Q: The starting design is an antibody Fv against the DNA-binding protein Fis from Buchnera aphidicola subsp. Schizaphis graminum.

Target: MSEESMDTGFLVINTKDKQDKTVKKPLRILIKKSLENYFLHLDKSQCVSNLYQLVLSELEQPLLDIIMQHTRGNQTRAASIMGINRSTLRKKLKRYGMN

Starting design: VH: EVQLVESGGGLVQPGGSLRLSCAASGFTISSSDMNWVRQAPGKGLEWVGEILSGTNSYTTHYAESVKGRFTISRDDSKNSLYLQMNSLKTEDTAVYYCARLDEVITNGSYYDLGFDPWGQGTTVTVSS VL: DIVMTQTPLSLSVTPGQPASISCKSSQSLSYKKWPALLNWVLQKPGQSPQRLIYEASNRASGVPDRFSGSGSGTDFTLKISRVEAEDVGVYYCMQGIDLRTFGQGTKLEIK

Backbone model:
Amino acid sequence: MSEESMDTGFLVINTKDKQDKTVKKPLRILIKKSLENYFLHLDKSQCVSNLYQLVLSELEQPLLDIIMQHTRGNQTRAASIMGINRSTLRKKLKRYGMN
Amino acid sequence: EVQLVESGGGLVQPGGSLRLSCAASGFTISSSDMNWVRQAPGKGLEWVGEILSGTNSYTTHYAESVKGRFTISRDDSKNSLYLQMNSLKTEDTAVYYCARLDEVITNGSYYDLGFDPWGQGTTVTVSS
Amino acid sequence: DIVMTQTPLSLSVTPGQPASISCKSSQSLSYKKWPALLNWVLQKPGQSPQRLIYEASNRASGVPDRFSGSGSGTDFTLKISRVEAEDVGVYYCMQGIDLRTFGQGTKLEIK
């Protein structure tokens, strides 16, 4: 076990195991499990052609929303916190209708 | 008392350079974003640029009209802000103000309270 | 990028009468239910600018309660309920969501 995975950052999520016991898991493990389940239940009529954008959209929207809430709408500050250019932030906000 | 004082203004020819200073007293600038704003004779206020605090890696942003010609820097140990102006044009003639961004982080939120204080201004004249 | 448009550009008011200044942005200055990042700044004759209103409606310390700001989204208003001689100067709105942009200014004069 990694000592860092037990106490580090916002990327560690509390979940329940089969015995309803709280367990900390890295977010990346939950994403992997979600994708495994997605492929396991894949509809034969469904075209899997833009999965990257699908997954990225699921992550970007809550990230943008929470950071925009933290900065109370200040896009310059939000871009600084995210470590991206202001123009990139504004484009993503427009894409998701968050402007 | 909380105060900002600009200096270094003067007369300069087109194409020349000038460096402005802004000294803060009554507060430390180290945790604050700092700004330059100018006002051409008989005209309104124009934002020139900003430099963020060290917490934000001293990131700078500039108005398009000055990008590539002006450089903002700061020395937190001297409690001072600087504006290096190169390739000056007659349209850069203005009173130059420094201003502190009044900002607060509380209860998980960042508050932008606008500019306070403003300095007294220093005059730059670009004329042949 | 964000354009701030003030109306009127000049205003003459009899002492004791109300004044109203409009500021319109080319893009929304609000995010969801949070206050708009719109500032009002006053520059009195011969003086440096001074903060008047932040977040569209909050008066800065020391600003008389005859000043009030309102609005959200793209439309904002500064009102002075009873204009006094000391209110003479140029009023600017300034957006704070993406860098900073000032309006053109509104010159308030006493009749």

How does it sit on Fis?

A: All structures and outcomes here come from computation, with no experimental measurement. Numbering runs sequentially along each chain rather than following an antibody scheme.

Acidic binder residues pair with target arginines: heavy D33 and E103 with R77, light E55 with R72, and light D98 with R86 and R90. Heavy Y110 lies against target H70 and R77, while light Y31, K32 and W34 cover the stretch from target D65 to G73. CDR-L3 makes backbone hydrogen bonds with target Q75 and T76.

Q: What does heavy D102E do?

A: It scores about level with the start, which remains the running best. Neither acid makes steady contact with Fis from this CDR-H3 position, so the extra methylene probably has little to act on.

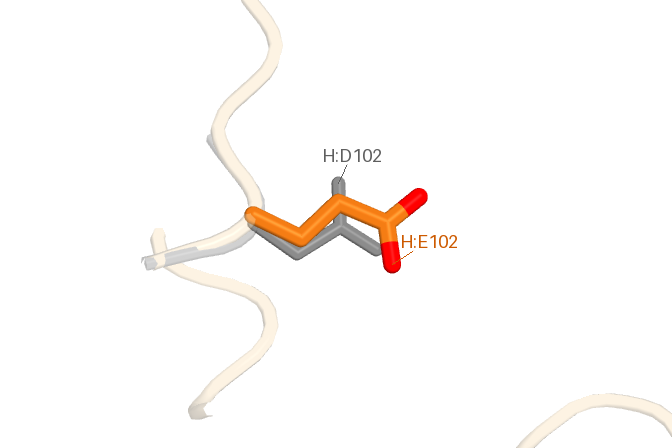
Heavy D102E is shown with the old side chain gray and the new one orange; target residues, blue in close-ups, are too distant to appear here. Each close-up shows one of several predicted models, with close polar atoms joined by dashes; a bond that most other predictions lack is treated as absent in the text.

Q: And heavy N56K + light K32R?

A: Predicted affinity is essentially unchanged. In CDR-H2, asparagine's hydrogen bonds to target R77 and S80 give way to a positive charge near R77, perhaps offset by a new salt bridge from heavy E50 to that arginine. In CDR-L1, arginine preserves lysine's salt bridge with target D65.

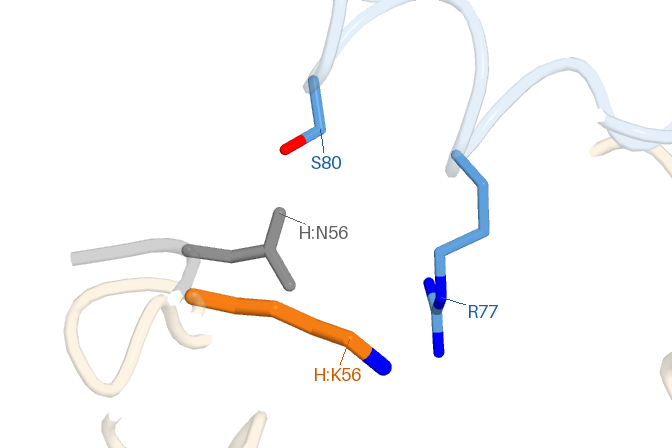
Heavy N56K is shown beside target R77 and S80.

Q: How about heavy Y110D + light Y31E?

A: This candidate scores far below the start and has no reliably predicted placement on Fis. The heavy tyrosine originally rests on target H70 and R77; the light one hydrogen-bonds to target D65 and covers M68, G73 and M98. Smaller, charged side chains probably cannot replace that aromatic surface, though either substitution could be responsible.

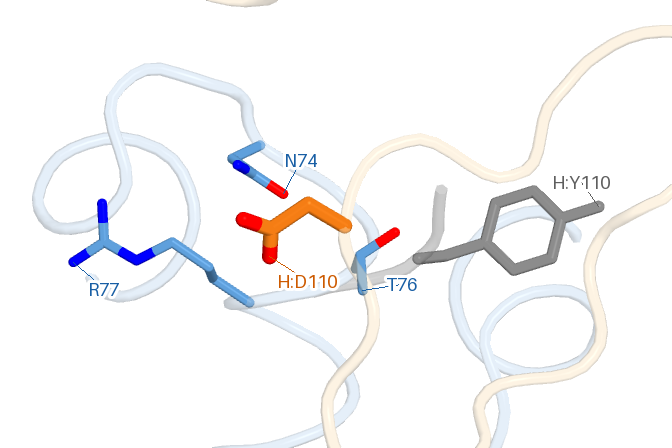
Heavy Y110D is shown with target N74, T76 and R77, the old binder overlaid on the new pose.

Q: What happens with light Q27W + light I97S?

A: The modelled interface holds steady. In CDR-L1, tryptophan trades a hydrogen bond to target R90 for packing against R90 and N99. In CDR-L3, serine keeps the backbone bonds to target Q75 and T76 and adds a hydrogen bond to the G73 backbone, without net benefit.

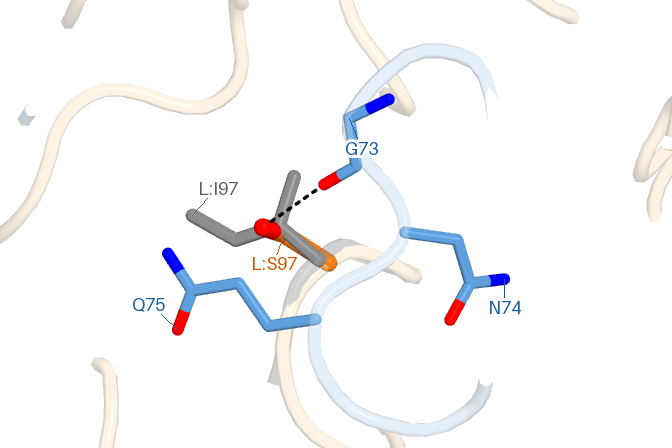
Light I97S appears with target G73, N74 and Q75.

Q: And heavy N56L + light I97K?

A: Predicted affinity is higher, and this becomes the running best. Heavy L56 replaces hydrogen bonds with packing against target R77, S80 and I81, which suggests that this helical patch suits a nonpolar side chain. Light K97 keeps the backbone bond to target Q75 and lies against that residue, but loses the bond to T76. Both substitutions carry forward, with their separate contributions unresolved.

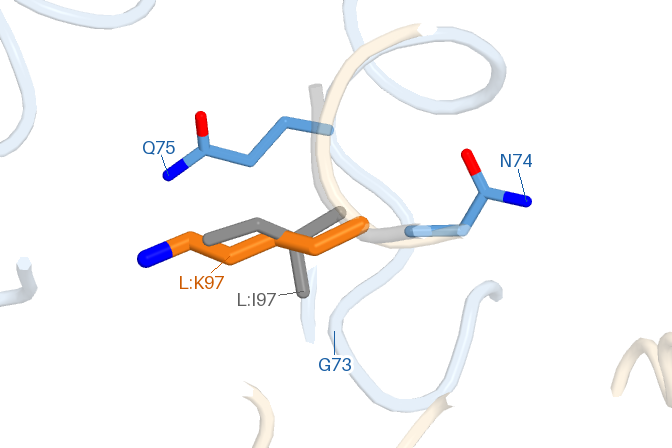
Light I97K is shown near target G73, N74 and Q75.

Q: What about heavy I105D + light K97L?

A: It ties roughly with the running best. Heavy 105, in CDR-H3, only grazes Fis with either side chain. Light L97 lies against target Q75 as lysine does and restores the T76 backbone bond, so a positive charge seems unnecessary there.

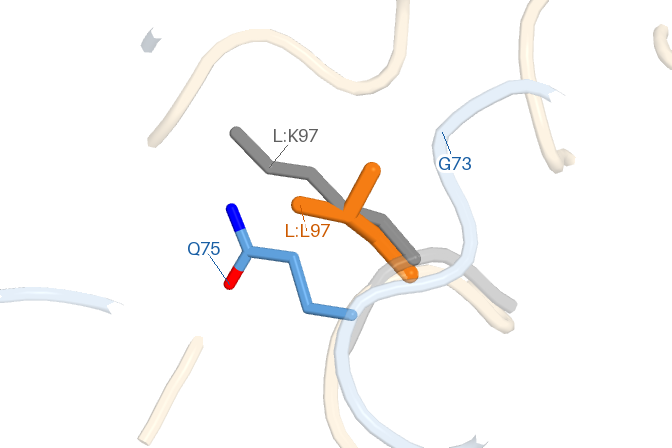
Light K97L appears beside target G73 and Q75.

Q: How does heavy S109Y + light K97H fare?

A: The modelled interaction is about as strong as before. In CDR-H3, tyrosine extends serine's contact with target R72 to Q69 and H70, while light H97 adds a hydrogen bond to the target G73 backbone. The added contacts bring no evident advantage.

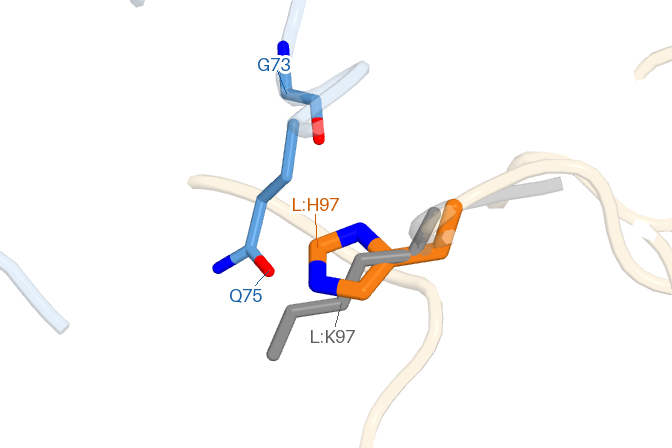
Light K97H is shown with target G73 and Q75.

Q: And heavy L56D + light K32Y?

A: The modelled interface deteriorates sharply. Heavy D56 gains a salt bridge to target R77 and a hydrogen bond to S80, but leucine's packing disappears, as does the bridge from heavy E103 to R77. Light Y32 exchanges the salt bridge with target D65 for contact with Q69. The cost of stripping water from aspartate may contribute, but the pair leaves the cause open.

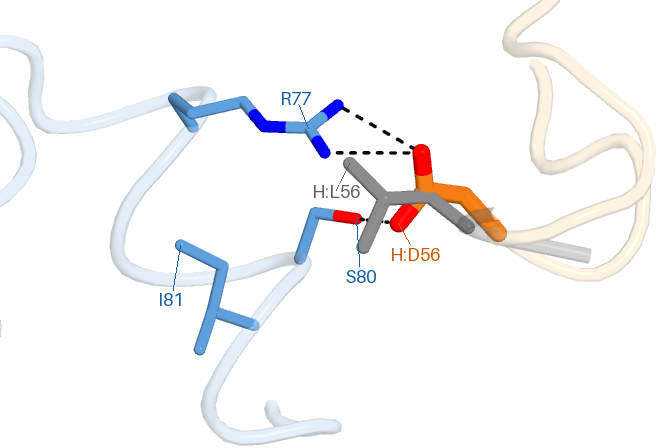
Heavy L56D appears with target R77, S80 and I81.

Q: What does light R100P do?

A: It underperforms in silico. This CDR-L3 arginine only brushes target N74, and proline has no steady contact. Elsewhere, heavy D33, L56 and H61 lose contacts with target R77, I81 and T76, respectively. Proline restricts the backbone, so it may act indirectly by shifting how the loops sit.

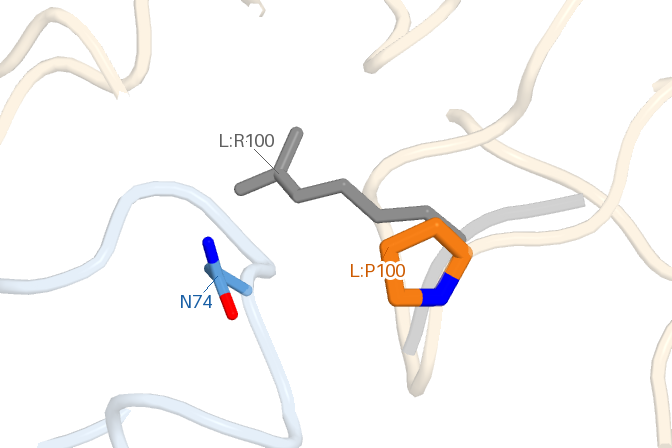
Light R100P is shown near target N74.

Q: And heavy S109L?

A: Predicted affinity hardly moves. Leucine rests against target R72 just as serine does, suggesting that extra nonpolar bulk earns little here.

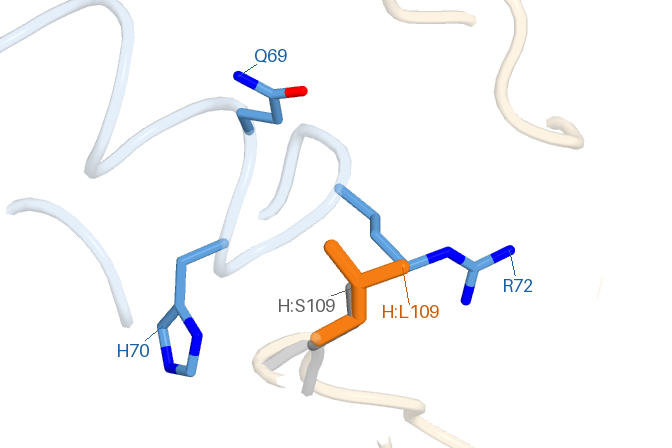
Heavy S109L appears with target Q69, H70 and R72.

Q: What comes of light W34Q + light E55Y?

A: This candidate performs on a par with the running best in silico. Glutamine keeps tryptophan's contact with target R72 and hydrogen-bonds to the Q69 backbone. In CDR-L2, tyrosine gives up the salt bridge to target R72. Either that bridge is dispensable or new hydrogen bonds, including heavy D112 to target N74, compensate.

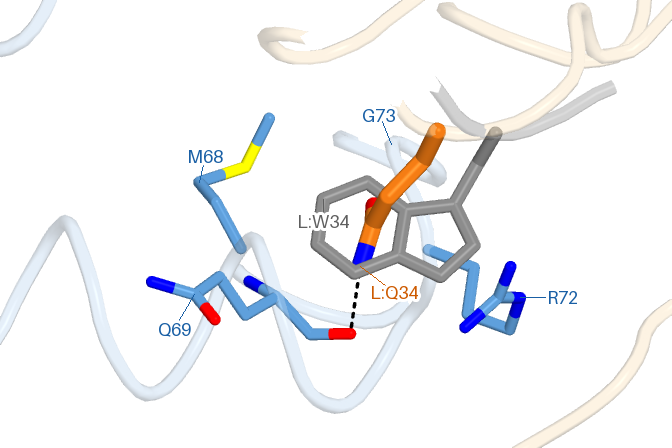
Light W34Q is shown with target M68, Q69, R72 and G73.

Q: How about heavy Y110A + light L37W?

A: Predicted affinity is far lower, and the binder's position becomes uncertain. Alanine removes the ring that lies on target H70 and R77, while tryptophan may crowd the spot where CDR-L1 leucine meets target G73 and N74. Both candidates lacking heavy Y110 fare badly, though neither isolates it.

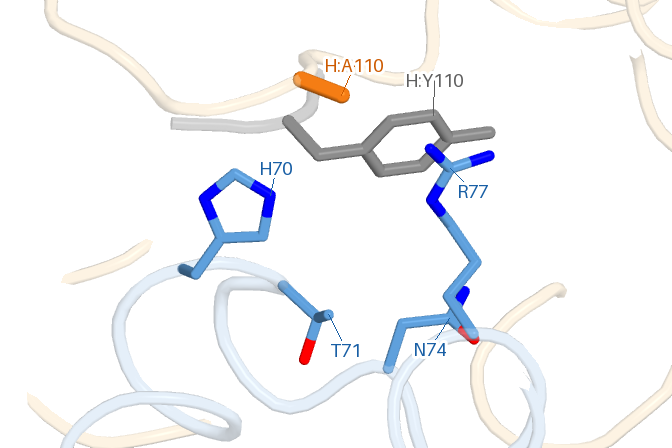
Heavy Y110A appears with target H70, T71, N74 and R77.

Q: And heavy L101I + light K97R?

A: The modelled interaction stays much the same. Neither leucine nor isoleucine steadily touches Fis from this CDR-H3 position. Light R97 reproduces lysine's backbone bond and packing with target Q75, as befits another long, basic side chain.

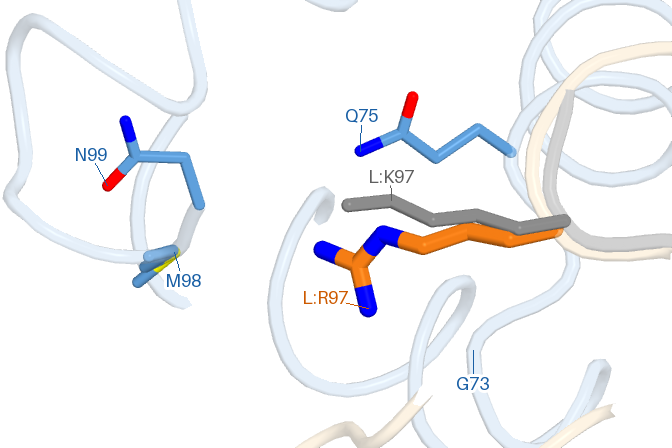
Light K97R is shown with target G73, Q75, M98 and N99.

Q: What about heavy Y111S + light W34Y?

A: It scores below the running best. In CDR-H3, tyrosine lies against target R72, whereas serine scarcely reaches it. Light Y34 retains tryptophan's contacts with target Q69 and R72. Aromatic rings pair well with arginine's flat, charged end, so the missing heavy-chain ring is the likelier cause.

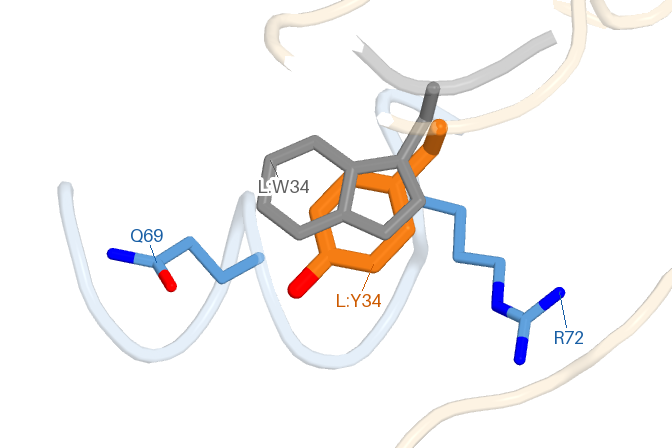
Light W34Y appears beside target Q69 and R72.

Q: What does heavy E50N do?

A: Predicted affinity is about the same. This CDR-H2 glutamate only skims target T76, and asparagine makes no lasting contact. The salt bridge from heavy D33 to target R77 also goes, at no apparent cost.

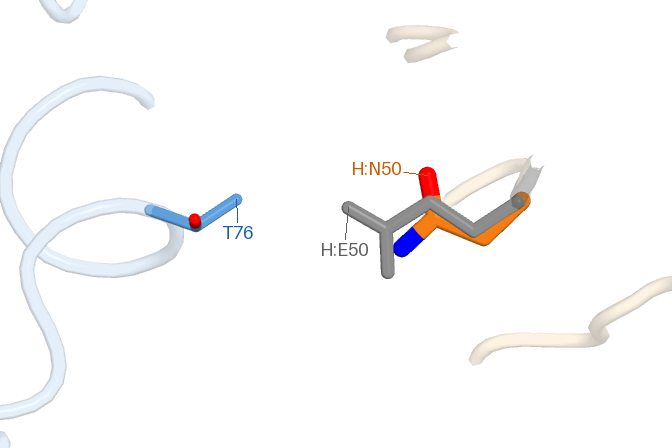
Heavy E50N is shown near target T76.

Q: And heavy I105N + light D98T?

A: The modelled interaction gets weaker. Heavy 105 remains peripheral, but in CDR-L3 threonine offers only a hydrogen bond to target R86 where aspartate forms salt bridges with R86 and R90. Light K97 also ends up near the like-charged target R90. Losing the acid plausibly explains the decline, although it is not tested alone.

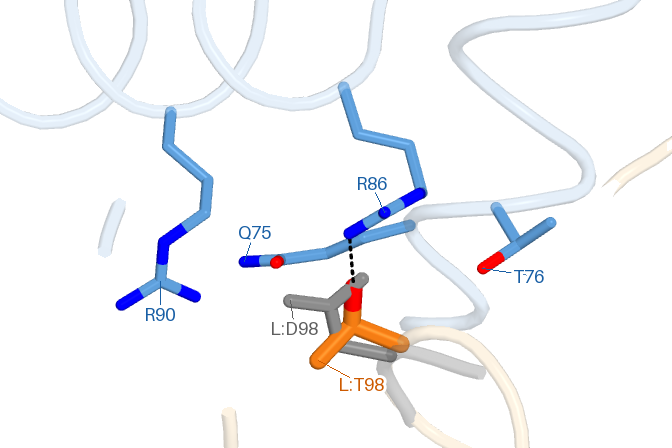
Light D98T appears with target Q75, T76, R86 and R90.

Q: How does light W34Y fare by itself?

A: The modelled interface improves slightly, making this the running best. Tyrosine keeps the aromatic packing against target Q69 and R72 and adds a hydrogen bond to Q69, which light Y31 now touches too. This also points to heavy Y111S as the liability in the earlier pair.

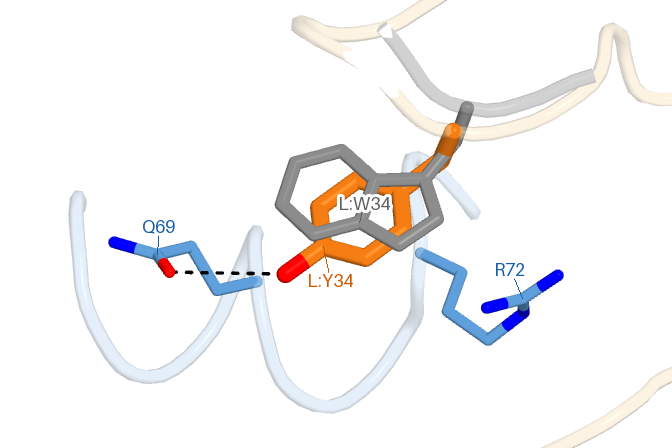
Light W34Y is shown with target Q69 and R72.

Q: And light Y31L?

A: It underperforms by a wide margin in silico. Tyrosine covers target M68, Q69 and G73; leucine keeps only G73 of these and reaches N99. Light K32 also loses its salt bridge to target D65, and light Y34 its hydrogen bond to target Q69. The ring probably helps seat CDR-L1 against this helix in a way a branched side chain cannot.

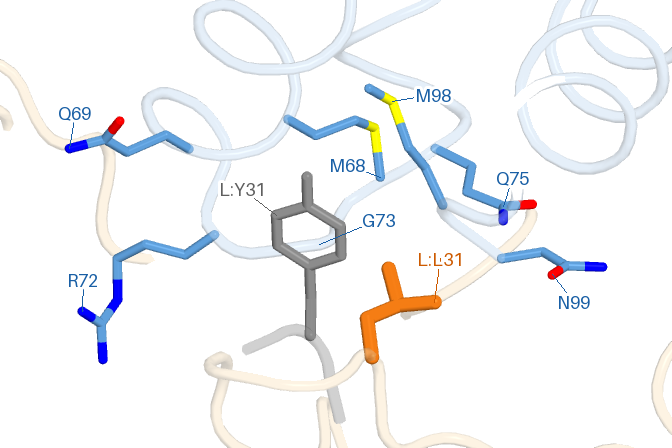
Light Y31L appears among target residues including M68, Q69, G73 and N99.

Q: What happens with heavy S109K + light G96S?

A: It scores slightly above the running best and takes its place. Heavy K109 touches target R72 as serine does, and light 96, in CDR-L3, still only grazes target N74. Light K32 trades its salt bridge with target D65 for contact with Q69. These contacts do not explain the small gain.

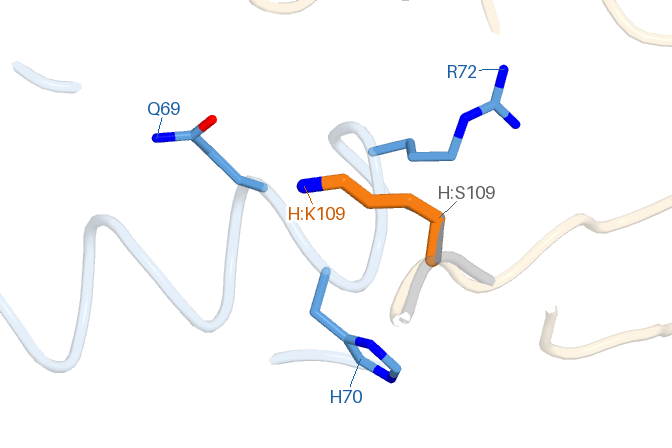
Heavy S109K is shown with target Q69, H70 and R72.

Q: Which design is best overall?

A: The one carrying heavy N56L + heavy S109K + light W34Y + light G96S + light I97K. It scores far above the start, and its interface is predicted with moderate confidence.

Its sequence is: VH: EVQLVESGGGLVQPGGSLRLSCAASGFTISSSDMNWVRQAPGKGLEWVGEILSGTLSYTTHYAESVKGRFTISRDDSKNSLYLQMNSLKTEDTAVYYCARLDEVITNGKYYDLGFDPWGQGTTVTVSS VL: DIVMTQTPLSLSVTPGQPASISCKSSQSLSYKKYPALLNWVLQKPGQSPQRLIYEASNRASGVPDRFSGSGSGTDFTLKISRVEAEDVGVYYCMQSKDLRTFGQGTKLEIK

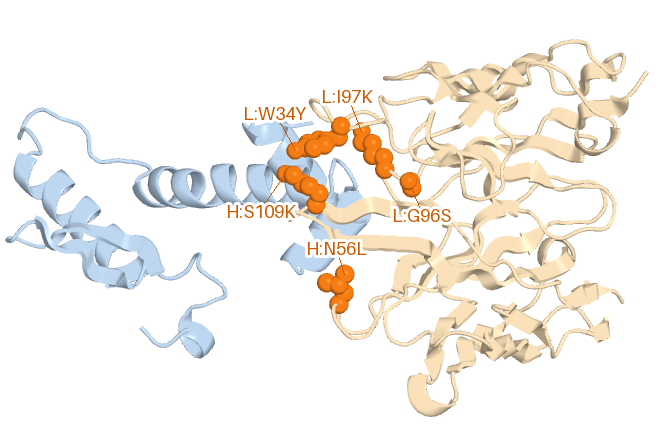
The final complex is shown with Fis pale blue, the binder pale orange and side chains that differ from the start as orange spheres.

Q: What does Fis want from a binder?

A: The predictions favor aromatic side chains against target M68 to R77. The clearest case is tyrosine at light 31, followed by heavy Y111 against target R72 and, from paired substitutions only, heavy Y110. At light 34, tyrosine slightly surpasses tryptophan. Paired results also favor leucine at heavy 56, against target R77, S80 and I81, and an acid at light 98, facing target R86 and R90. Light 97, which bonds through its backbone, accepts varied side chains, as does heavy 109.

The predictions argue against shrinking the tyrosines at light 31, heavy 110 and heavy 111, placing proline at light 100, or neutralizing light D98. They also give no support to adding acids simply because the site is rich in arginine: no candidate that introduces one comes out ahead.